Designing a nanobody against an Endozoicomonas chalcone isomerase family protein

The surface covered by the nanobody combined a patch of β-strands, bearing hydrophobic and basic side chains, with neighbouring loops, one of them acidic. The target was a chalcone isomerase family protein from Endozoicomonas, possibly a single domain of it. All structures and binding effects described here were computed, and none was measured.

Target sequence: MCSNTKFDYNSGFWDIYEAQLKTPSGHYDVVDKPVDTDLALLIDYRRKISKKRLLSATEEQWVHLGVSREDRKRWIQELSKIWKGVREGDRLVFVLSASGGRFFFGRQFLGSIDDLTLARAFMDIWLSERTAYPKLRKQLIGE

Starting nanobody: EVQLVESGGGLVQAGGSLRLSCVASGITISYFSMAWYRQPPGNERDWVATIGSFGTYYADSVKGRFTVSRDNAKNTLYLQMNSLEPEDTATYYCWDLFYDIWGQGTLVTVSS

Structure prediction before any mutation:
Amino acid sequence: MCSNTKFDYNSGFWDIYEAQLKTPSGHYDVVDKPVDTDLALLIDYRRKISKKRLLSATEEQWVHLGVSREDRKRWIQELSKIWKGVREGDRLVFVLSASGGRFFFGRQFLGSIDDLTLARAFMDIWLSERTAYPKLRKQLIGE
Amino acid sequence: EVQLVESGGGLVQAGGSLRLSCVASGITISYFSMAWYRQPPGNERDWVATIGSFGTYYADSVKGRFTVSRDNAKNTLYLQMNSLEPEDTATYYCWDLFYDIWGQGTLVTVSS
Repeated sequence: MCSNTKFDYNSGFWDIYEAQLKTPSGHYDVVDKPVDTDLALLIDYRRKISKKRLLSATEEQWVHLGVSREDRKRWIQELSKIWKGVREGDRLVFVLSASGGRFFFGRQFLGSIDDLTLARAFMDIWLSERTAYPKLRKQLIGE
Repeated sequence: EVQLVESGGGLVQAGGSLRLSCVASGITISYFSMAWYRQPPGNERDWVATIGSFGTYYADSVKGRFTVSRDNAKNTLYLQMNSLEPEDTATYYCWDLFYDIWGQGTLVTVSS
């Protein structure tokens, strides 16, 4: 059975999104070892959020996680080529694989990132032990 | 329409071999991780094997006996089952990570 965890994320005074993590085995075994399985993160937005705000929020999380200024600058440029603003009810899907990451709006392909370091760093916003959202992380991984 | 169709199940004697197929339509299987699950009679669905971009993984109960593979040109997932045991009797399902969809299943019965 795949792992399917939902969470209503609130930032201050808003409901922002629900998130789900899917794994091929239905489990997420996070230990100090390299990522060794494909992951799908599904984000169902509950608010309209501009492209600019999605990008800035992502960079804020990377600052929190200690990502270097040079990496953040480069990675935000990569995401900016792919992302668009979202509206209530939109679903963004991110699939992490050995070749990097792929973004979809619902089932529609948006674009890919070939840099596996970037793809993992994006997933780490939710899955790192140092995430700014430890309660959401526990829900996503089924703890 | 996105669809997964399993086939290749049947009756086989213990010690025998069987190859299951899962033909996908409406999706390209090379982009996504796929898995085999099985549901023994009267029991919950159990994970069997996974193939994805990082390689293949197996449940302990089938390691060394089962091999998952895929043929991207035929958009088909396979499960080669060797050294079958009566405990492998189950309906076998394929599953796709991205679409979160299941096939209808194919029954494997292993007689002693």

Numbering runs sequentially along each chain, not by an antibody scheme. Replacements were always in the nanobody, and each variant was compared with its parent, the best design up to that point.

The first variant combined F32Y, F54Y and L97Y. In CDR1, Phe32 had rested on target Phe104; in CDR2, Phe54 lay across target Asp36, Thr37, Asp38, Ser97 and Ala98; and in CDR3, Leu97 touched target Lys22, Thr23 and Asp38 to Ala40. The variant was predicted to bind more weakly and was dropped. It had no reliable pose, so crowding by the larger tyrosines was only a possible explanation.

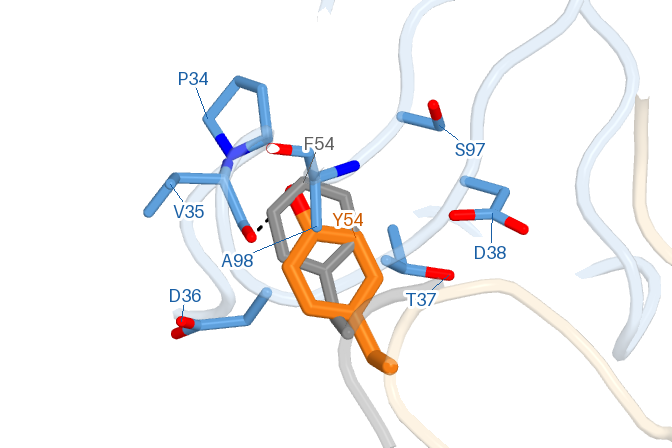
F54Y beside target Asp36 to Asp38, Ser97 and Ala98, with the old side chain gray, the new one orange and target residues blue. Here and below, any dashes link polar atoms that lie close in one sampled model; the text goes by what most predictions agree on, which may be fewer bonds.

L97I alone altered the branching of the leucine lying against those same target residues. Predicted binding was essentially unchanged, and the parent stayed. Ile97 traded target Asp38 for Pro24, while nanobody Trp95 lost its contact with Pro24, suggesting a roughly even exchange.

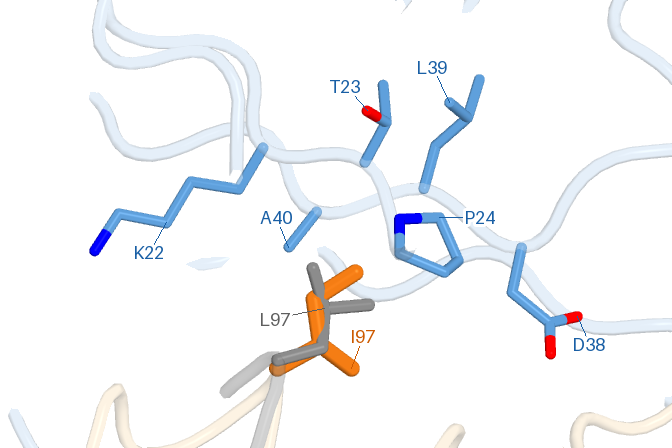
L97I with target Lys22 to Pro24 and Asp38 to Ala40.

D100E lengthened a CDR3 side chain that lay against target Lys22 and formed a salt bridge with it. This was predicted to improve binding, and the variant became the parent. Glu100 kept that bridge and added one to target Arg91, probably because the extra methylene let its carboxylate reach both positive groups. Other contacts rearranged, with nanobody Trp47 gaining a hydrogen bond to the target Pro24 backbone and Tyr37 losing one.

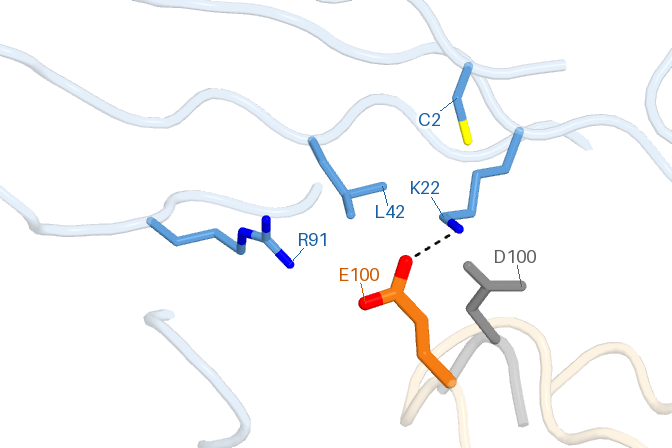
D100E with target Lys22, Leu42 and Arg91.

F54G removed the ring covering target Asp36 to Asp38, Ser97 and Ala98, at a position whose backbone now also hydrogen-bonded to Asp38. The modelled interaction got weaker, and Phe54 was kept. No dependable pose emerged, but the ring had plausibly supplied useful packing between the two target loops.

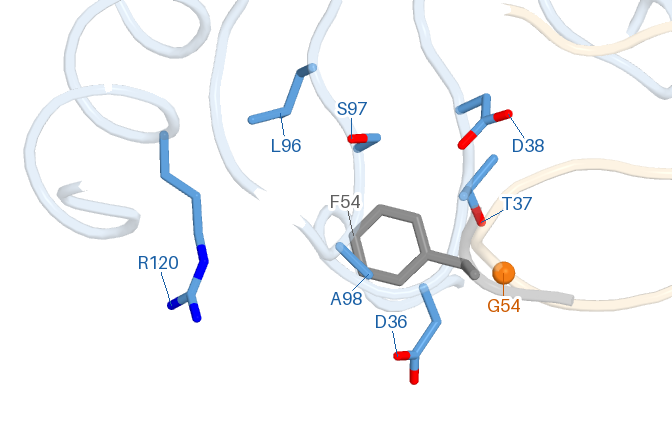
F54G with target Asp36 to Asp38, Ser97 and Ala98.

L97I was then made in the Glu100 parent, where Leu97 leaned only on target Lys22. Predicted binding again hardly moved, and the replacement was not retained. Isoleucine made the same contact, so the two isomers seemed interchangeable here.

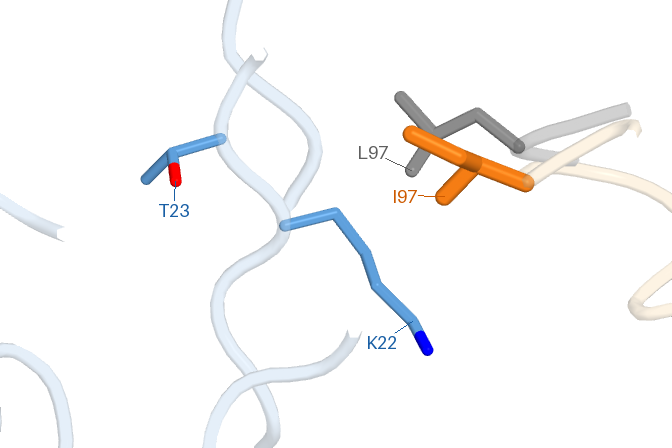
L97I with target Lys22 and Thr23.

T50V, F54E and L97Q came together. Thr50 in CDR2 had touched target Pro24 and hydrogen-bonded to its backbone, Phe54 covered the Asp36 to Asp38 loop, and Leu97 met Lys22. The set was predicted to impair binding severely and was discarded. The model could not place this nanobody with confidence. A lost hydroxyl, a carboxylate beside two target aspartates and a more polar residue at 97 could each have contributed.

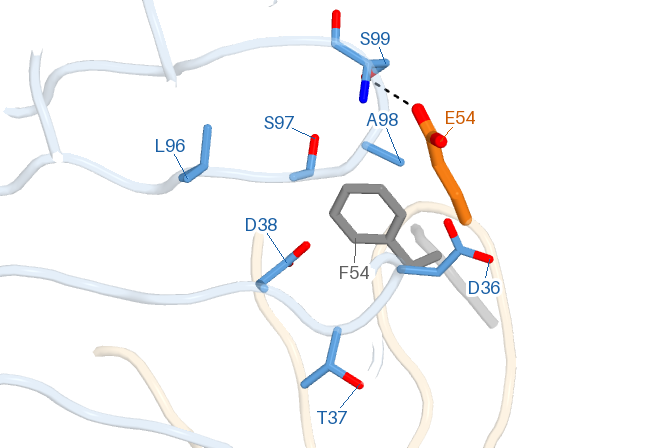
F54E with target Asp36 to Asp38, Ser97 and Ala98.

Another variant carried T50M, F54R and G55R, changing the threonine bonded to target Pro24, the ring on the acidic loop and a glycine that grazed target Asp38. It was predicted to bind far more weakly, leaving the parent in place. Its pose was uncertain. Added positive charge near the aspartates apparently did not compensate for the other changes, though the replacements could not be judged separately.

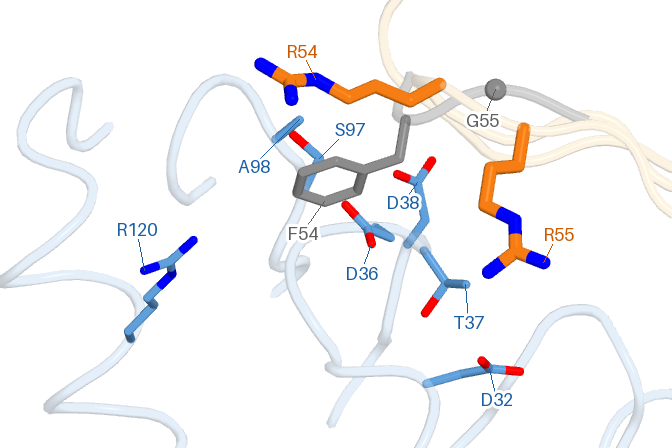
F54R and G55R with target Asp36 to Asp38, Ser97 and Ala98.

G52H, S53N and E100P involved both CDR2 and CDR3. Gly52 had only brushed target Asp38, Ser53 hydrogen-bonded to Asp38 and the Ala98 backbone, and Glu100 bridged Lys22 and Arg91. The modelled interaction became much weaker, and the variant was abandoned. There was no trustworthy pose to inspect, but proline could form neither salt bridge, and the larger CDR2 residues may have disturbed the fit against Asp38.

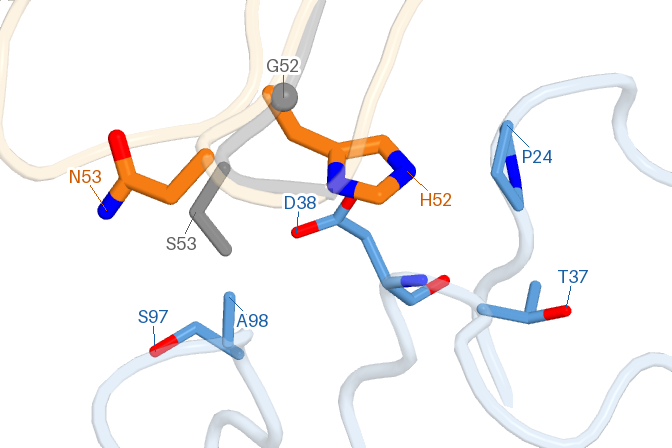
S53N and G52H, laid onto the parent's pose, with target Pro24, Thr37, Asp38, Ser97 and Ala98.

S33A, F98Y and Y99L followed. Ser33 in CDR1 had scarcely reached target Asp38; in CDR3, Phe98 sat on target Val93, Phe104 and Arg107, and Tyr99 on Arg107. This variant was predicted to bind more tightly, and all three replacements passed to the new parent. Ala33 and Leu99 kept their predecessors' contacts, whereas Tyr98 now lay against target Leu39, Ala40 and Val95. That hydrophobic seat may have helped, although its effect was not isolated.

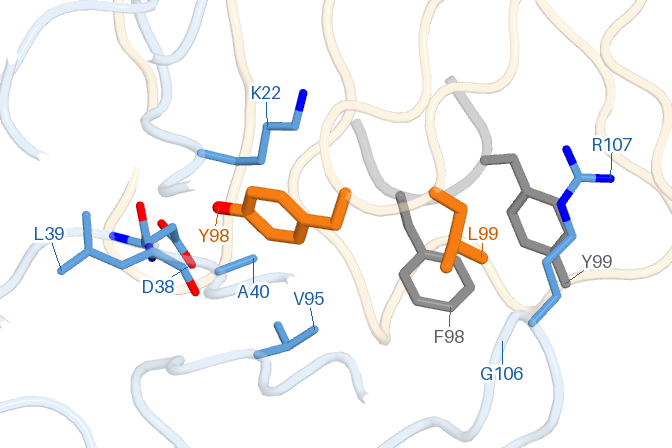
F98Y and Y99L with target Leu39, Ala40, Val95 and Arg107.

G52L and L97M replaced the glycine bordering target Asp38 and the leucine that now touched target Thr23. Predicted binding weakened sharply, so neither was adopted. Without a credible pose, one could only suspect that leucine needed more room than position 52 offered, or that methionine fitted poorly.

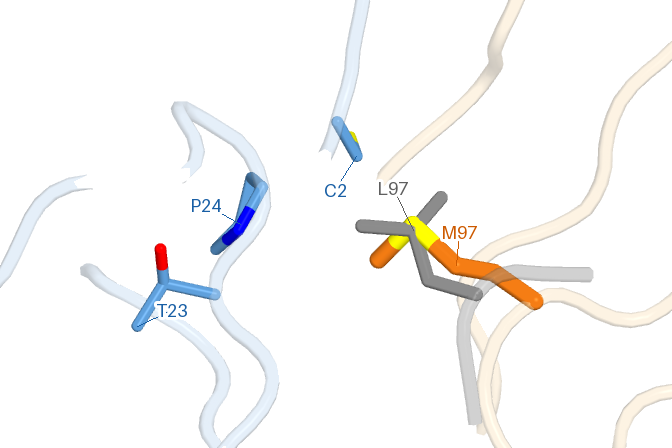
L97M with target Cys2, Thr23 and Pro24.

F32Y, Y57F and Y98I were combined next. Phe32 had contacted target Phe104, Tyr57 in CDR2 lay on target Pro24 and hydrogen-bonded to the side chain and backbone of Asp38, and Tyr98 occupied its hydrophobic seat. The combination was predicted to impair binding and was set aside. Phe57 lost the hydrogen bonds, and Ile98 touched target Val93 and Val95 but not Leu39 or Ala40. These losses presumably outweighed new contacts from nanobody Tyr32 to target Val95 and from Tyr31 to target Phe109.

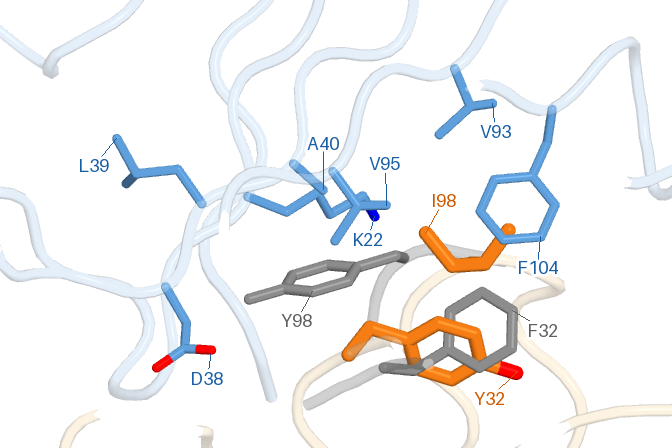
Y98I and F32Y with target Leu39, Ala40, Val93, Val95 and Phe104.

G52Y alone put a large ring in place of the glycine skimming target Asp38. The nanobody was predicted to bind much more weakly, and glycine stayed. No convincing pose was found. The result suggested that this position lacked space for bulk or needed glycine's backbone flexibility.

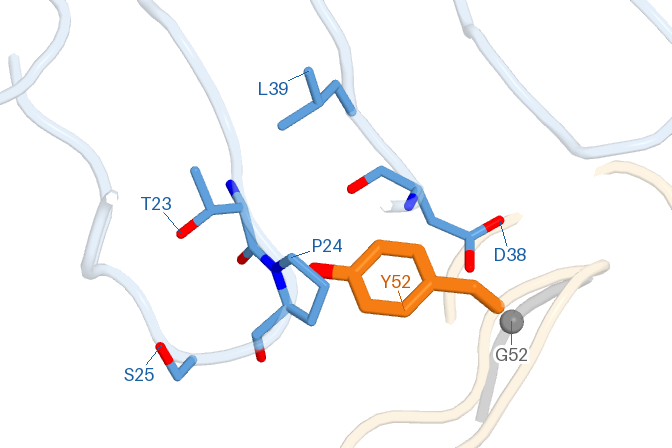
G52Y, laid onto the parent's pose, with target Thr23 to Ser25, Asp38 and Leu39.

G52N and Y57W changed that glycine together with the tyrosine that touched target Pro24 and bonded to Asp38. The modelled interaction weakened, and the parent was retained. The nanobody shifted, bringing Asn52 onto target Pro24, Trp57 onto target Cys2 and its own N-terminus onto target Phe104 and Arg107. Losing the hydrogen bonds to Asp38, along with those from nanobody Trp47 and Thr50 to the Pro24 backbone, probably cost more than this gained.

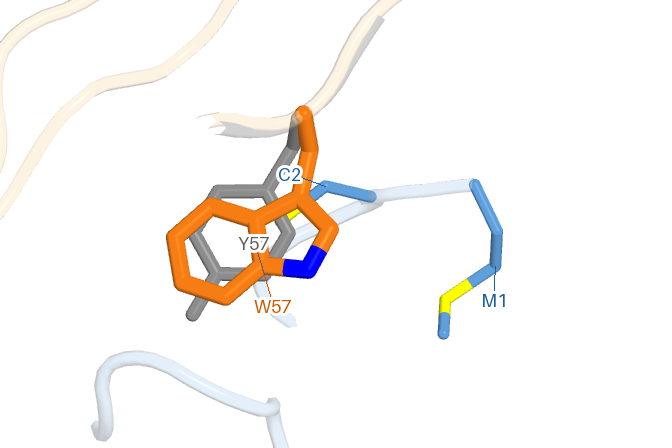
Y57W, with the parent laid onto the variant's pose, beside target Met1 and Cys2.

F32T and L97I replaced the ring on target Phe104 and the leucine on target Thr23. This variant was predicted to bind far more tightly and became the parent. Here too the pose moved and the Trp47 and Thr50 bonds to Pro24 disappeared. Thr32 made no lasting contact, but Ile97 lay against target Lys22 and hydrogen-bonded to it through its own backbone. Nanobody Tyr98 gained target Thr23 and a hydrogen bond to Asp38, and Tyr57 reached target Ser25. Shrinking residue 32 may have let CDR3 settle better, but F32T was never tested alone, and L97I had been neutral only in earlier parents.

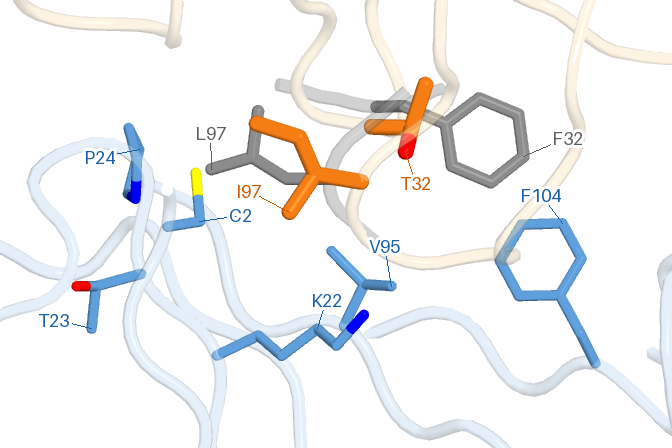
L97I and F32T with target Lys22 to Pro24, Val95 and Phe104.

T28I, G55R and Y98F came as a set. Neither Thr28 in CDR1 nor Gly55 had a stable target contact, while Tyr98 touched target Lys22, Thr23, Leu39, Ala40 and Val95 and hydrogen-bonded to Asp38 and Leu39. The modelled interaction got stronger, and all three were kept. Ile28 remained out of contact, Arg55 hydrogen-bonded to the target Asp36 backbone, and Phe98 gave up the hydrogen bonds but added packing against target Pro24 and Asp38. Nanobody Ser53 also bonded to the target Ala98 backbone, and Phe54 gained Asp36 and Thr37. A firmer CDR2 grip was a plausible reason, though no single replacement could be credited.

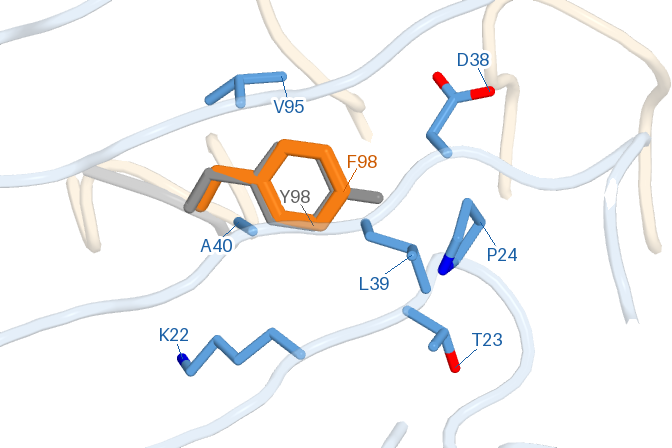
Y98F with target Lys22 to Pro24, Asp38 to Ala40 and Val95.

That variant was the best overall, with a confidently modelled interface and far tighter predicted binding than the start. It carried T28I, F32T, S33A, G55R, L97I, Y99L and D100E, with position 98 back at phenylalanine.

Final nanobody: EVQLVESGGGLVQAGGSLRLSCVASGIIISYTAMAWYRQPPGNERDWVATIGSFRTYYADSVKGRFTVSRDNAKNTLYLQMNSLEPEDTATYYCWDIFLEIWGQGTLVTVSS

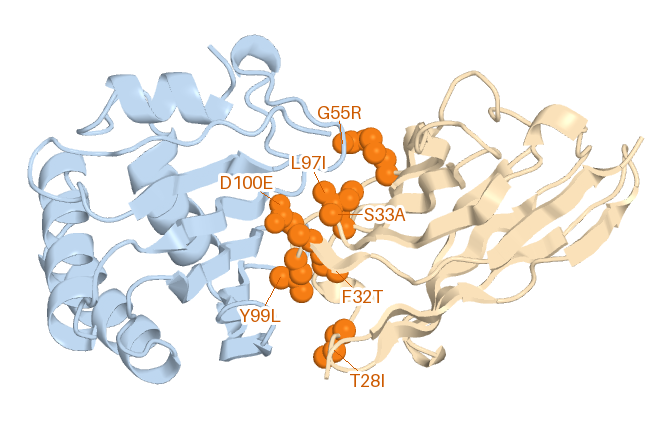
The final complex, with the target pale blue, the nanobody pale orange and side chains that differ from the start as orange spheres.

For this target, the predictions favored a CDR3 with glutamate at 100 to pair with target Lys22 and Arg91, an aromatic ring at 98 against target Leu39, Ala40 and Val95, and a branched aliphatic residue at 97 beside Lys22. Nanobody Leu99 and Tyr31 covered the patch around target Phe104, where the best design needed no ring at 32. In CDR2, the predictions favored Ser53 bonding to target Asp38, Phe54 spanning the two target loops and Tyr57 on target Pro24, with arginine accommodated at 55. They argued against replacing Gly52 or Phe54: every such variant had weaker predicted binding, although only G52Y and F54G were tested alone.